The target was a bacterial secondary thiamine-phosphate synthase enzyme.

Target sequence: MVITRVFEIKTDGKLTLIDISGQVERLLRNSRLAEGIVTVFIPGNTVALTTVTCEGGKTSNQEQIWQKLQIFGSEPAETQLKTALIGTSLTVPFSRGQMHLDTWQQIVLVDFGQGERWHQITVQMQGE

Starting nanobody (VHH) sequence: EVQLVESGGGLVQAGGSLRLSCVASGIDDDLLQMAWYRQPPGNERDWVATILDETTYYADSVKGRFTVSRDNAKNTLYLQMNSLEPEDTATYYCWDFAYRIWGQGTLVTVSS

The predicted pose of the binder on its target:
Amino acid sequence: MVITRVFEIKTDGKLTLIDISGQVERLLRNSRLAEGIVTVFIPGNTVALTTVTCEGGKTSNQEQIWQKLQIFGSEPAETQLKTALIGTSLTVPFSRGQMHLDTWQQIVLVDFGQGERWHQITVQMQGE
Amino acid sequence: EVQLVESGGGLVQAGGSLRLSCVASGIDDDLLQMAWYRQPPGNERDWVATILDETTYYADSVKGRFTVSRDNAKNTLYLQMNSLEPEDTATYYCWDFAYRIWGQGTLVTVSS
């Protein structure tokens, strides 16, 4: 069975990492699928998707990751390079209706763009 | 199947208030993200407000006057509209992002 869902998230252009794990988990729960894979995708060339681990729930790791990403610069070509290197798609397997993420592992959206913007995130679930 | 049904529209004088409801059926769980849009007569559909989990967002034209909320136990989305202006006259639509479905709409007419 293949189920495709979308949601939108607003970024404020402050160059942040946004945890979207809760939203993906909600859509997976609503699907009632027990086992399979979840693919998350965001279109565009100024945003990326990845996972980060914030051990002990510390959000300061996200800030440090963001600061290191700025070392590569902020010109349009450098922004496209960052999104290409990180990627705009990821896949997480799941069993018993739960994604195989580590305890502190989060799915994050990385927005390198400027200004307030809405981003459409596609969540495609394949399984049973 | 998931369906959305709006209600609560009507005729109201400027400065008045109105509360719209959007009932979702055909799903057992809470919907992740929903929105209100409106279509003024002869115009395109405009975004009004969005709710994602507990976070709310508003178009500039309605900030401070409109409040979006929901009751997850009833699968119902609300739009509380205060200080209504004639420019708020429109058919109001409920939208669910995940299922990509619209309701049928409810007409709001604000008279001066």

All structures and outcomes below were computed rather than measured, and remain plausible but untested predictions.

## Variant 1

The binder mutations Tyr57Phe and Tyr99Phe produced a large predicted loss. In the starting design, Tyr57 of CDR2 lay against target Lys10 and Trp118, and Tyr99 of CDR3 against target Arg5. The variant could not be placed confidently on the target. Since only the hydroxyl groups were removed, at least one may have mattered, although the packing contacts did not show why. The starting sequence remained the working design.

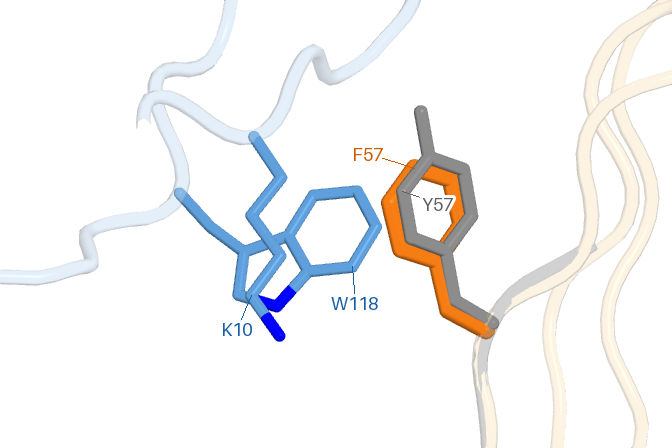
Tyr57Phe overlaid on the earlier pose beside target Lys10 and Trp118, with the old side chain gray, the new one orange and target residues blue. Here and below, any dashes link polar atoms that lie close in one sampled model; only those that persist from model to model count as bonds in the text.

## Variant 2

With Tyr57Gly and Ala98Met, predicted affinity fell sharply. Glycine removed the ring that had met target Lys10 and Trp118. Methionine enlarged a CDR3 residue that had touched target Arg5 and shared a backbone hydrogen bond with target Val6. No reliable pose emerged, leaving lost packing and crowding as possible causes.

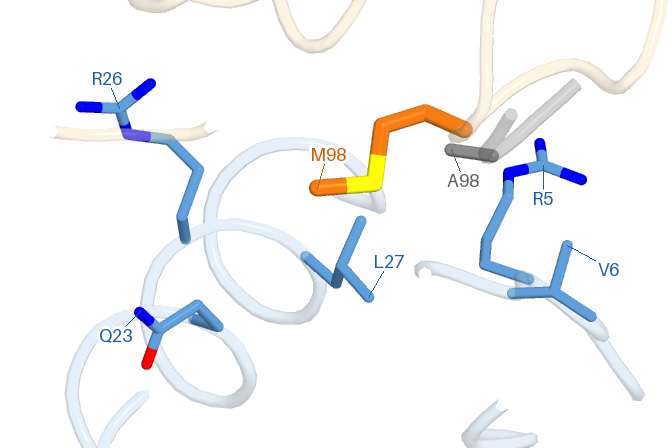
Ala98Met on the earlier pose, with target Arg5, Val6, Gln23, Arg26 and Leu27.

## Variant 3

Leu32Asn with Tyr99Phe came out far behind in the prediction. Leu32 of CDR1 had nestled among target Phe7, Gln23, Arg26 and Leu27, a partly hydrophobic patch that would probably suit a polar amide poorly. However, the new arrangement was uncertain, and the hydroxyl lost from the ring beside target Arg5 could also have contributed.

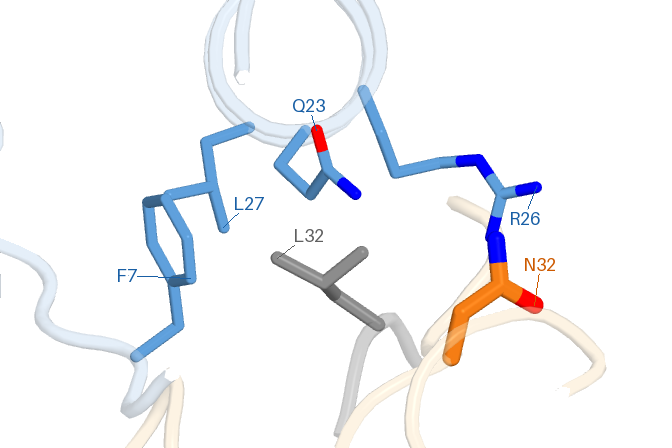
Leu32Asn on the earlier pose, among target Phe7, Gln23, Arg26 and Leu27.

## Variant 4

Asp53Glu and Tyr99Thr made the nanobody less likely to bind, by the model. Asp53 of CDR2 had formed a salt bridge with target Arg26, and glutamate kept that charge on a longer side chain. Threonine removed the aromatic face next to target Arg5, a kind of surface that arginine often favors. Neither new residue could be located with confidence.

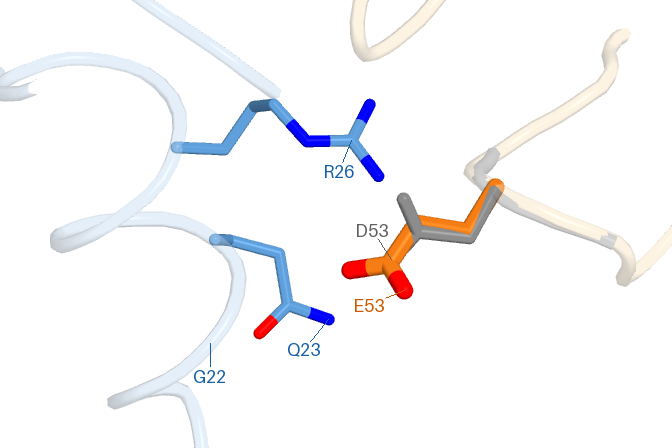
Asp53Glu with target Gly22, Gln23 and Arg26.

## Variant 5

Predicted affinity dropped steeply with Tyr57Lys and Tyr99His. The first mutation exchanged a ring for a flexible, positively charged chain near target Lys10, which might have repelled it. The second offered target Arg5 a smaller, more polar ring. The model gave no dependable complex in which to check either idea.

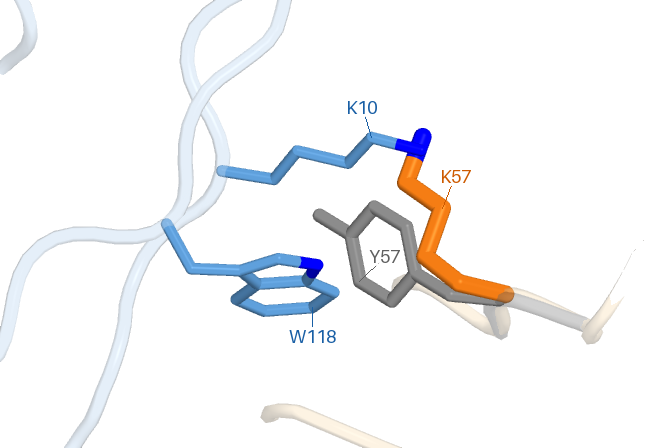
Tyr57Lys superimposed on the earlier pose, beside target Lys10 and Trp118.

## Variant 6

Combining Leu52Gly with Tyr99Phe gave a large predicted loss. Leu52 of CDR2 had only grazed target Glu8, Ile9 and Gln23, so little direct contact was at stake, though glycine may have loosened the loop. The binding mode was unresolved. Tyr99Phe, next to target Arg5, had now appeared in three heavy losses, but never alone.

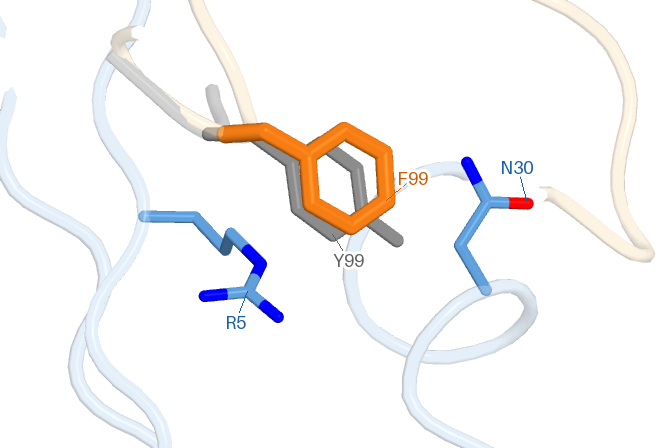
Tyr99Phe on the earlier pose, with target Arg5 and Asn30.

## Variant 7

The variant carrying Gln33Leu and Leu52Thr was much less likely to bind, by the model. Gln33 of CDR1 had rested against target Glu8 and hydrogen-bonded to its backbone, a bond that a leucine side chain cannot make. Threonine put a shorter, more polar group near target Ile9. Without a trustworthy pose, the missing bond was only a candidate explanation.

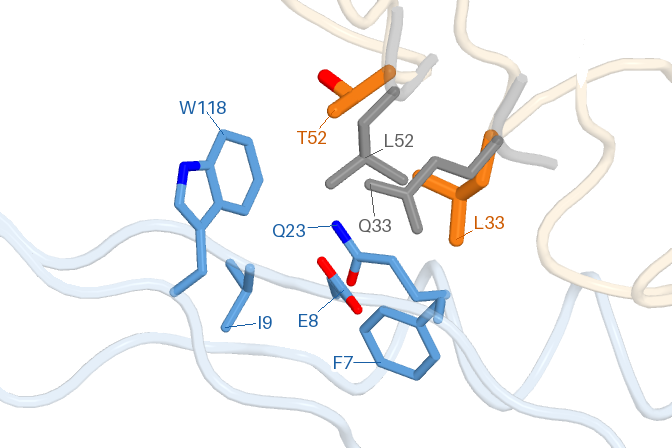
Gln33Leu and Leu52Thr on the earlier pose, with target Phe7, Glu8, Ile9, Gln23 and Trp118.

## Variant 8

Asp30Tyr and Leu52Val lowered predicted affinity markedly. Asp30 of CDR1 had made a backbone hydrogen bond to target Asn30. Such a bond can survive a side-chain change, but a bulky ring may have reshaped the loop, while valine shortened a marginal contact in CDR2. How the variant sat on the target remained unclear.

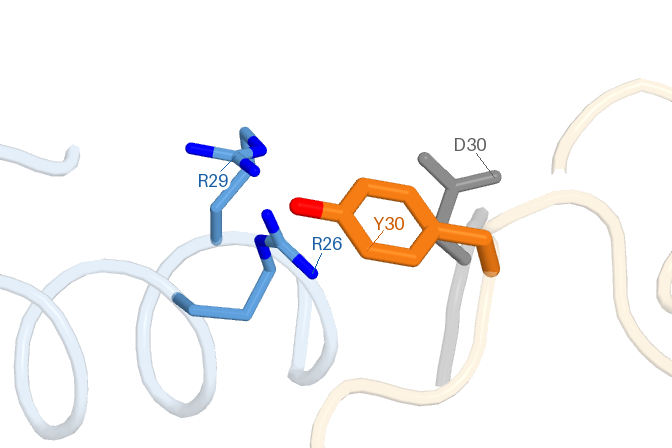
Asp30Tyr laid over the earlier pose, near target Arg26 and Arg29.

## Variant 9

Asp28Pro with Leu52Phe came out behind in the prediction. Proline removed the CDR1 charge that had paired with target Arg32, and also restricted the backbone. Phenylalanine added bulk where leucine had brushed target Glu8, Ile9 and Gln23. Either could have been costly, and the model did not settle on a binding geometry.

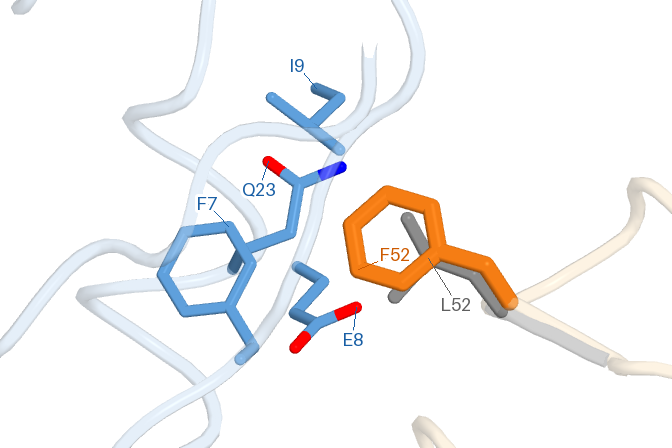
Leu52Phe on the earlier pose, with target Phe7, Glu8, Ile9 and Gln23.

## Variant 10

A large predicted loss followed Leu32Phe and Leu52Phe. Both leucines had bordered target Gln23, with Leu32 also fitting against target Phe7, Arg26 and Leu27. Both positions stayed hydrophobic, which suggested a problem of size or shape, although the placement was too uncertain to demonstrate a clash.

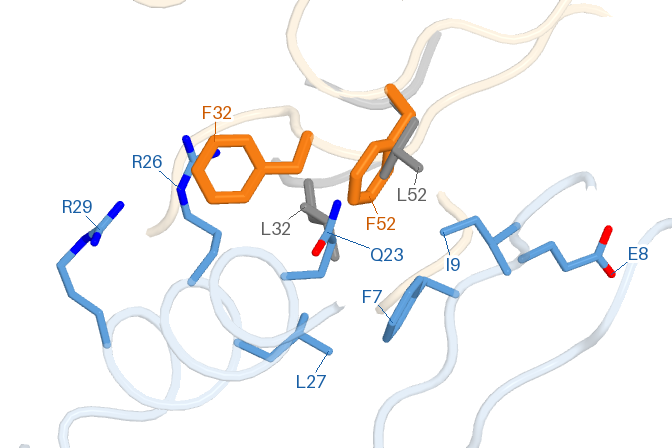
Leu32Phe and Leu52Phe on the earlier pose, with target Phe7, Glu8, Ile9, Gln23, Arg26, Leu27 and Arg29.

## Variant 11

Predicted affinity fell with Asp28Thr and Leu32Phe. Neutral threonine could not keep the salt bridge to target Arg32, and the ring at binder position 32 may again have fitted poorly beside target Phe7 and Leu27. The new contacts could not be assigned reliably, and neither mutation was tested alone.

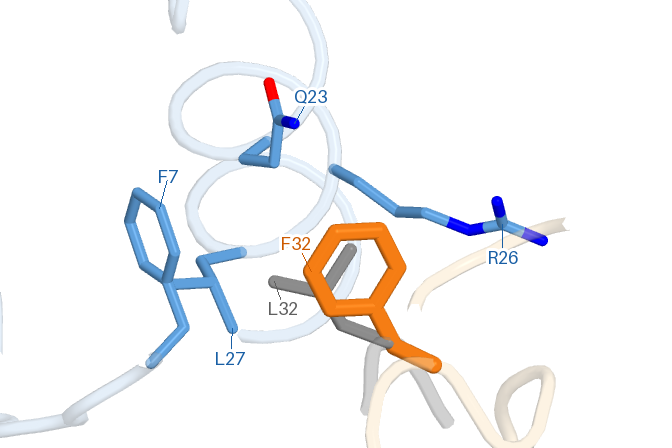
Leu32Phe with target Phe7, Gln23, Arg26 and Leu27.

## Variant 12

Tyr57Ile and Tyr99Asn left the nanobody far behind the working design in the prediction. These mutations removed the rings that had lain against target Lys10 and Trp118 on one side and target Arg5 on the other. No convincing pose was found, but the result was consistent with a need for a broad aromatic surface at one or both sites.

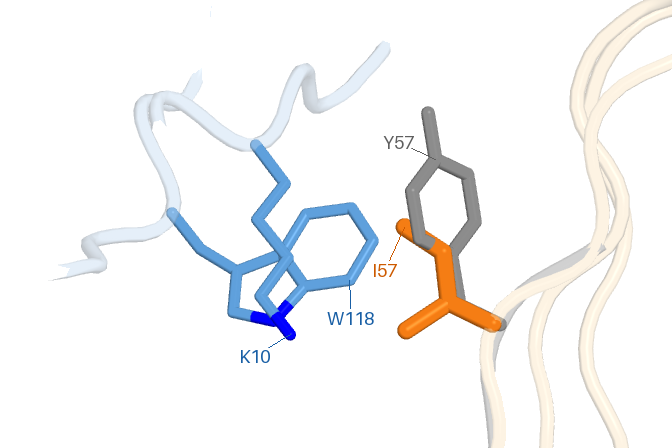
Tyr57Ile overlaid on the earlier pose, beside target Lys10 and Trp118.

## Variant 13

With Asp29Asn and Leu31Val, binding became much less likely, by the model. Both CDR1 residues had been peripheral: Asp29 lightly touched target Arg29 and Asn30, and Leu31 just reached target Arg26. These slight contacts did not explain so large a loss, and the variant's own position was poorly defined.

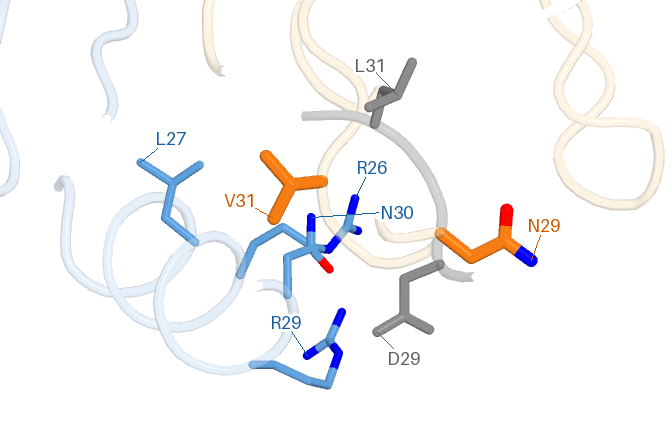
Asp29Asn and Leu31Val on the earlier pose, with target Arg26, Leu27, Arg29 and Asn30.

## Variant 14

Asp53Glu and Phe97Val produced a predicted gain, and both were carried forward into the working design. In CDR3, Phe97 had leaned on target Glu8, whereas Val97 lay along Val6, Phe7 and Glu8 of the same target strand. The compact, branched side chain may have let the loop fit the strand more closely.

Meanwhile, binder Glu53 gave up the aspartate's salt bridge and only skimmed target Gly22, Gln23 and Arg26. The contacts thus pointed toward valine as the helpful change, and Asp53Glu had also been part of a loss in variant 4, but no variant isolated either mutation.

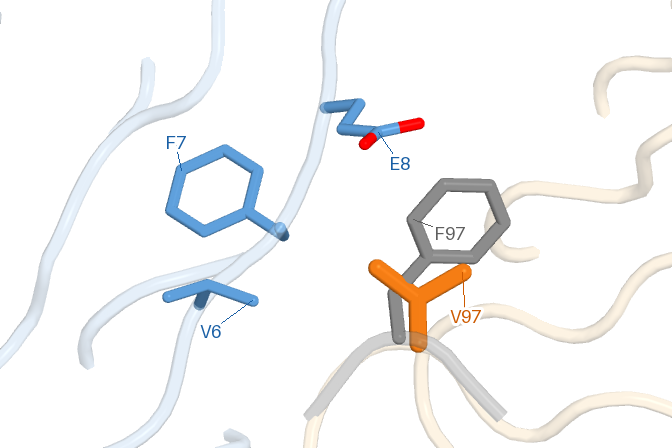
Phe97Val with target Val6, Phe7 and Glu8.

## Variant 15

Adding Leu32Thr and Ala98Lys to the new working design cut predicted affinity sharply. Threonine offered less hydrophobic surface to the patch around target Phe7 and Leu27, and lysine brought a long, positive side chain to a position touching target Arg5. Poorer packing and charge repulsion were both plausible, though the complex could not be modelled with confidence.

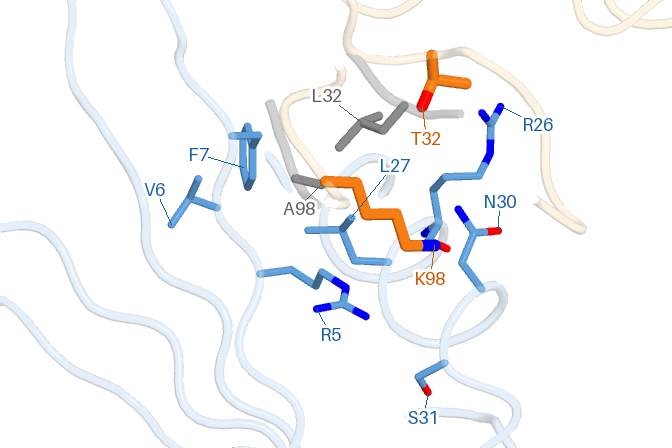
Leu32Thr and Ala98Lys on the earlier pose, with target Arg5, Val6, Phe7, Arg26, Leu27, Asn30 and Ser31.

## Variant 16

Leu31Phe with Val97Tyr came out far behind in the prediction. Tyrosine restored a large ring where valine had fitted along target Val6, Phe7 and Glu8, so the loss agreed with a preference for a compact residue there. Phenylalanine also enlarged a residue that had scarcely reached target Arg26. The pose was uncertain, and the two effects could not be separated.

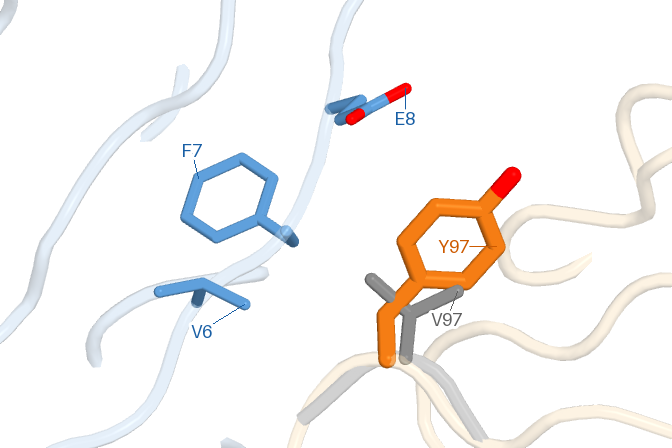
Val97Tyr with target Val6, Phe7 and Glu8.

## Variant 17

With Asp29Gln and Tyr57Trp, predicted affinity rose, and both mutations were kept. In the working design from variant 14, binder Asp29 had formed a salt bridge with target Arg32. Gln29 instead lay against target Asn30 and hydrogen-bonded to its backbone.

Binder Trp57 retained the contacts with target Lys10 and Trp118 and added target Ile9, probably because its larger ring system covered more of the strand. The unchanged binder Leu52 also settled against target Gln23. Any of these changes could have contributed to the gain.

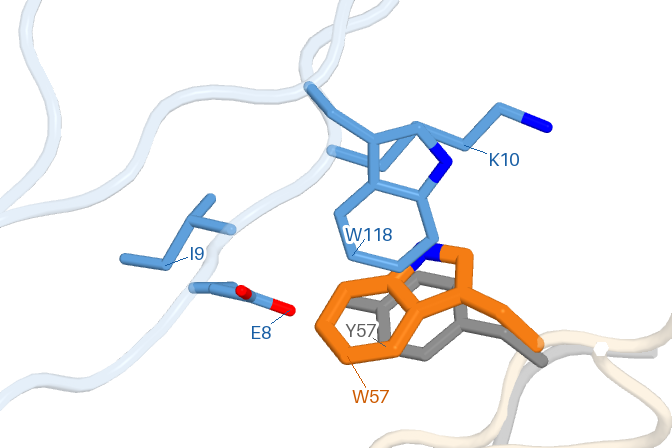
Tyr57Trp with target Glu8, Ile9, Lys10 and Trp118.

## Final design and target preferences

The best design overall was variant 17, which carried Asp29Gln, Asp53Glu, Tyr57Trp and Phe97Val. It came out far ahead of the starting design in the prediction, and its interface was modelled with moderate confidence.

Final sequence: EVQLVESGGGLVQAGGSLRLSCVASGIDQDLLQMAWYRQPPGNERDWVATILEETTWYADSVKGRFTVSRDNAKNTLYLQMNSLEPEDTATYYCWDVAYRIWGQGTLVTVSS

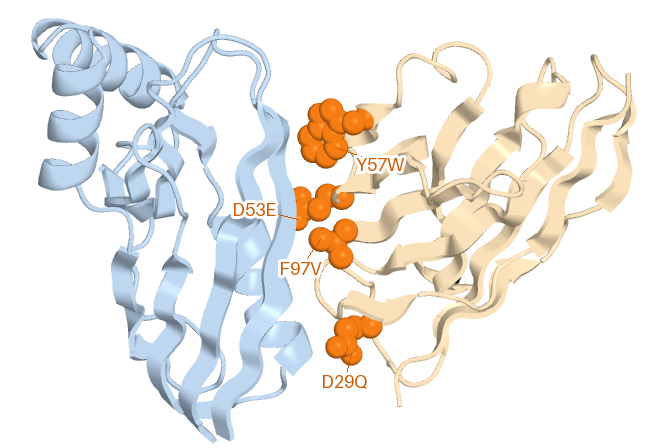
The whole final complex, with the target pale blue, the binder pale orange and the side chains that differ from the start shown as orange spheres.

Along the target's strands, the predictions favored a large aromatic residue at binder position 57, with tryptophan covering target Ile9, Lys10 and Trp118, and a compact hydrophobic one at 97, with valine against target Val6 and Glu8. Binder Gln33 supplied a hydrogen bond to the backbone of target Glu8. The binder's small Ala98 and aromatic Tyr99 met target Arg5, and its framework Trp47 also rested on target Trp118.

Toward the target's helix and adjoining loop, the predictions favored medium-sized aliphatic residues next to polar anchors. Binder Leu32 lay among target Phe7, Gln23, Arg26 and Leu27, and binder Leu52 spanned target Ile9 and Gln23. Binder Asp28 paired with target Arg32, while binder Gln29 and Asp30 hydrogen-bonded to target Asn30. The salt bridges from binder positions 29 and 53 appeared dispensable, at least alongside the accompanying mutations.

The predictions disfavored every variant that replaced binder Leu32, Leu52 or Tyr99, even conservatively. They also disfavored those that put a smaller or charged residue at 57, enlarged Ala98, returned a ring to 97, or altered Asp28, Asp30, Leu31 or Gln33. Because all mutations were made in pairs, these preferences were inferred from combined outcomes and were not established for any single position.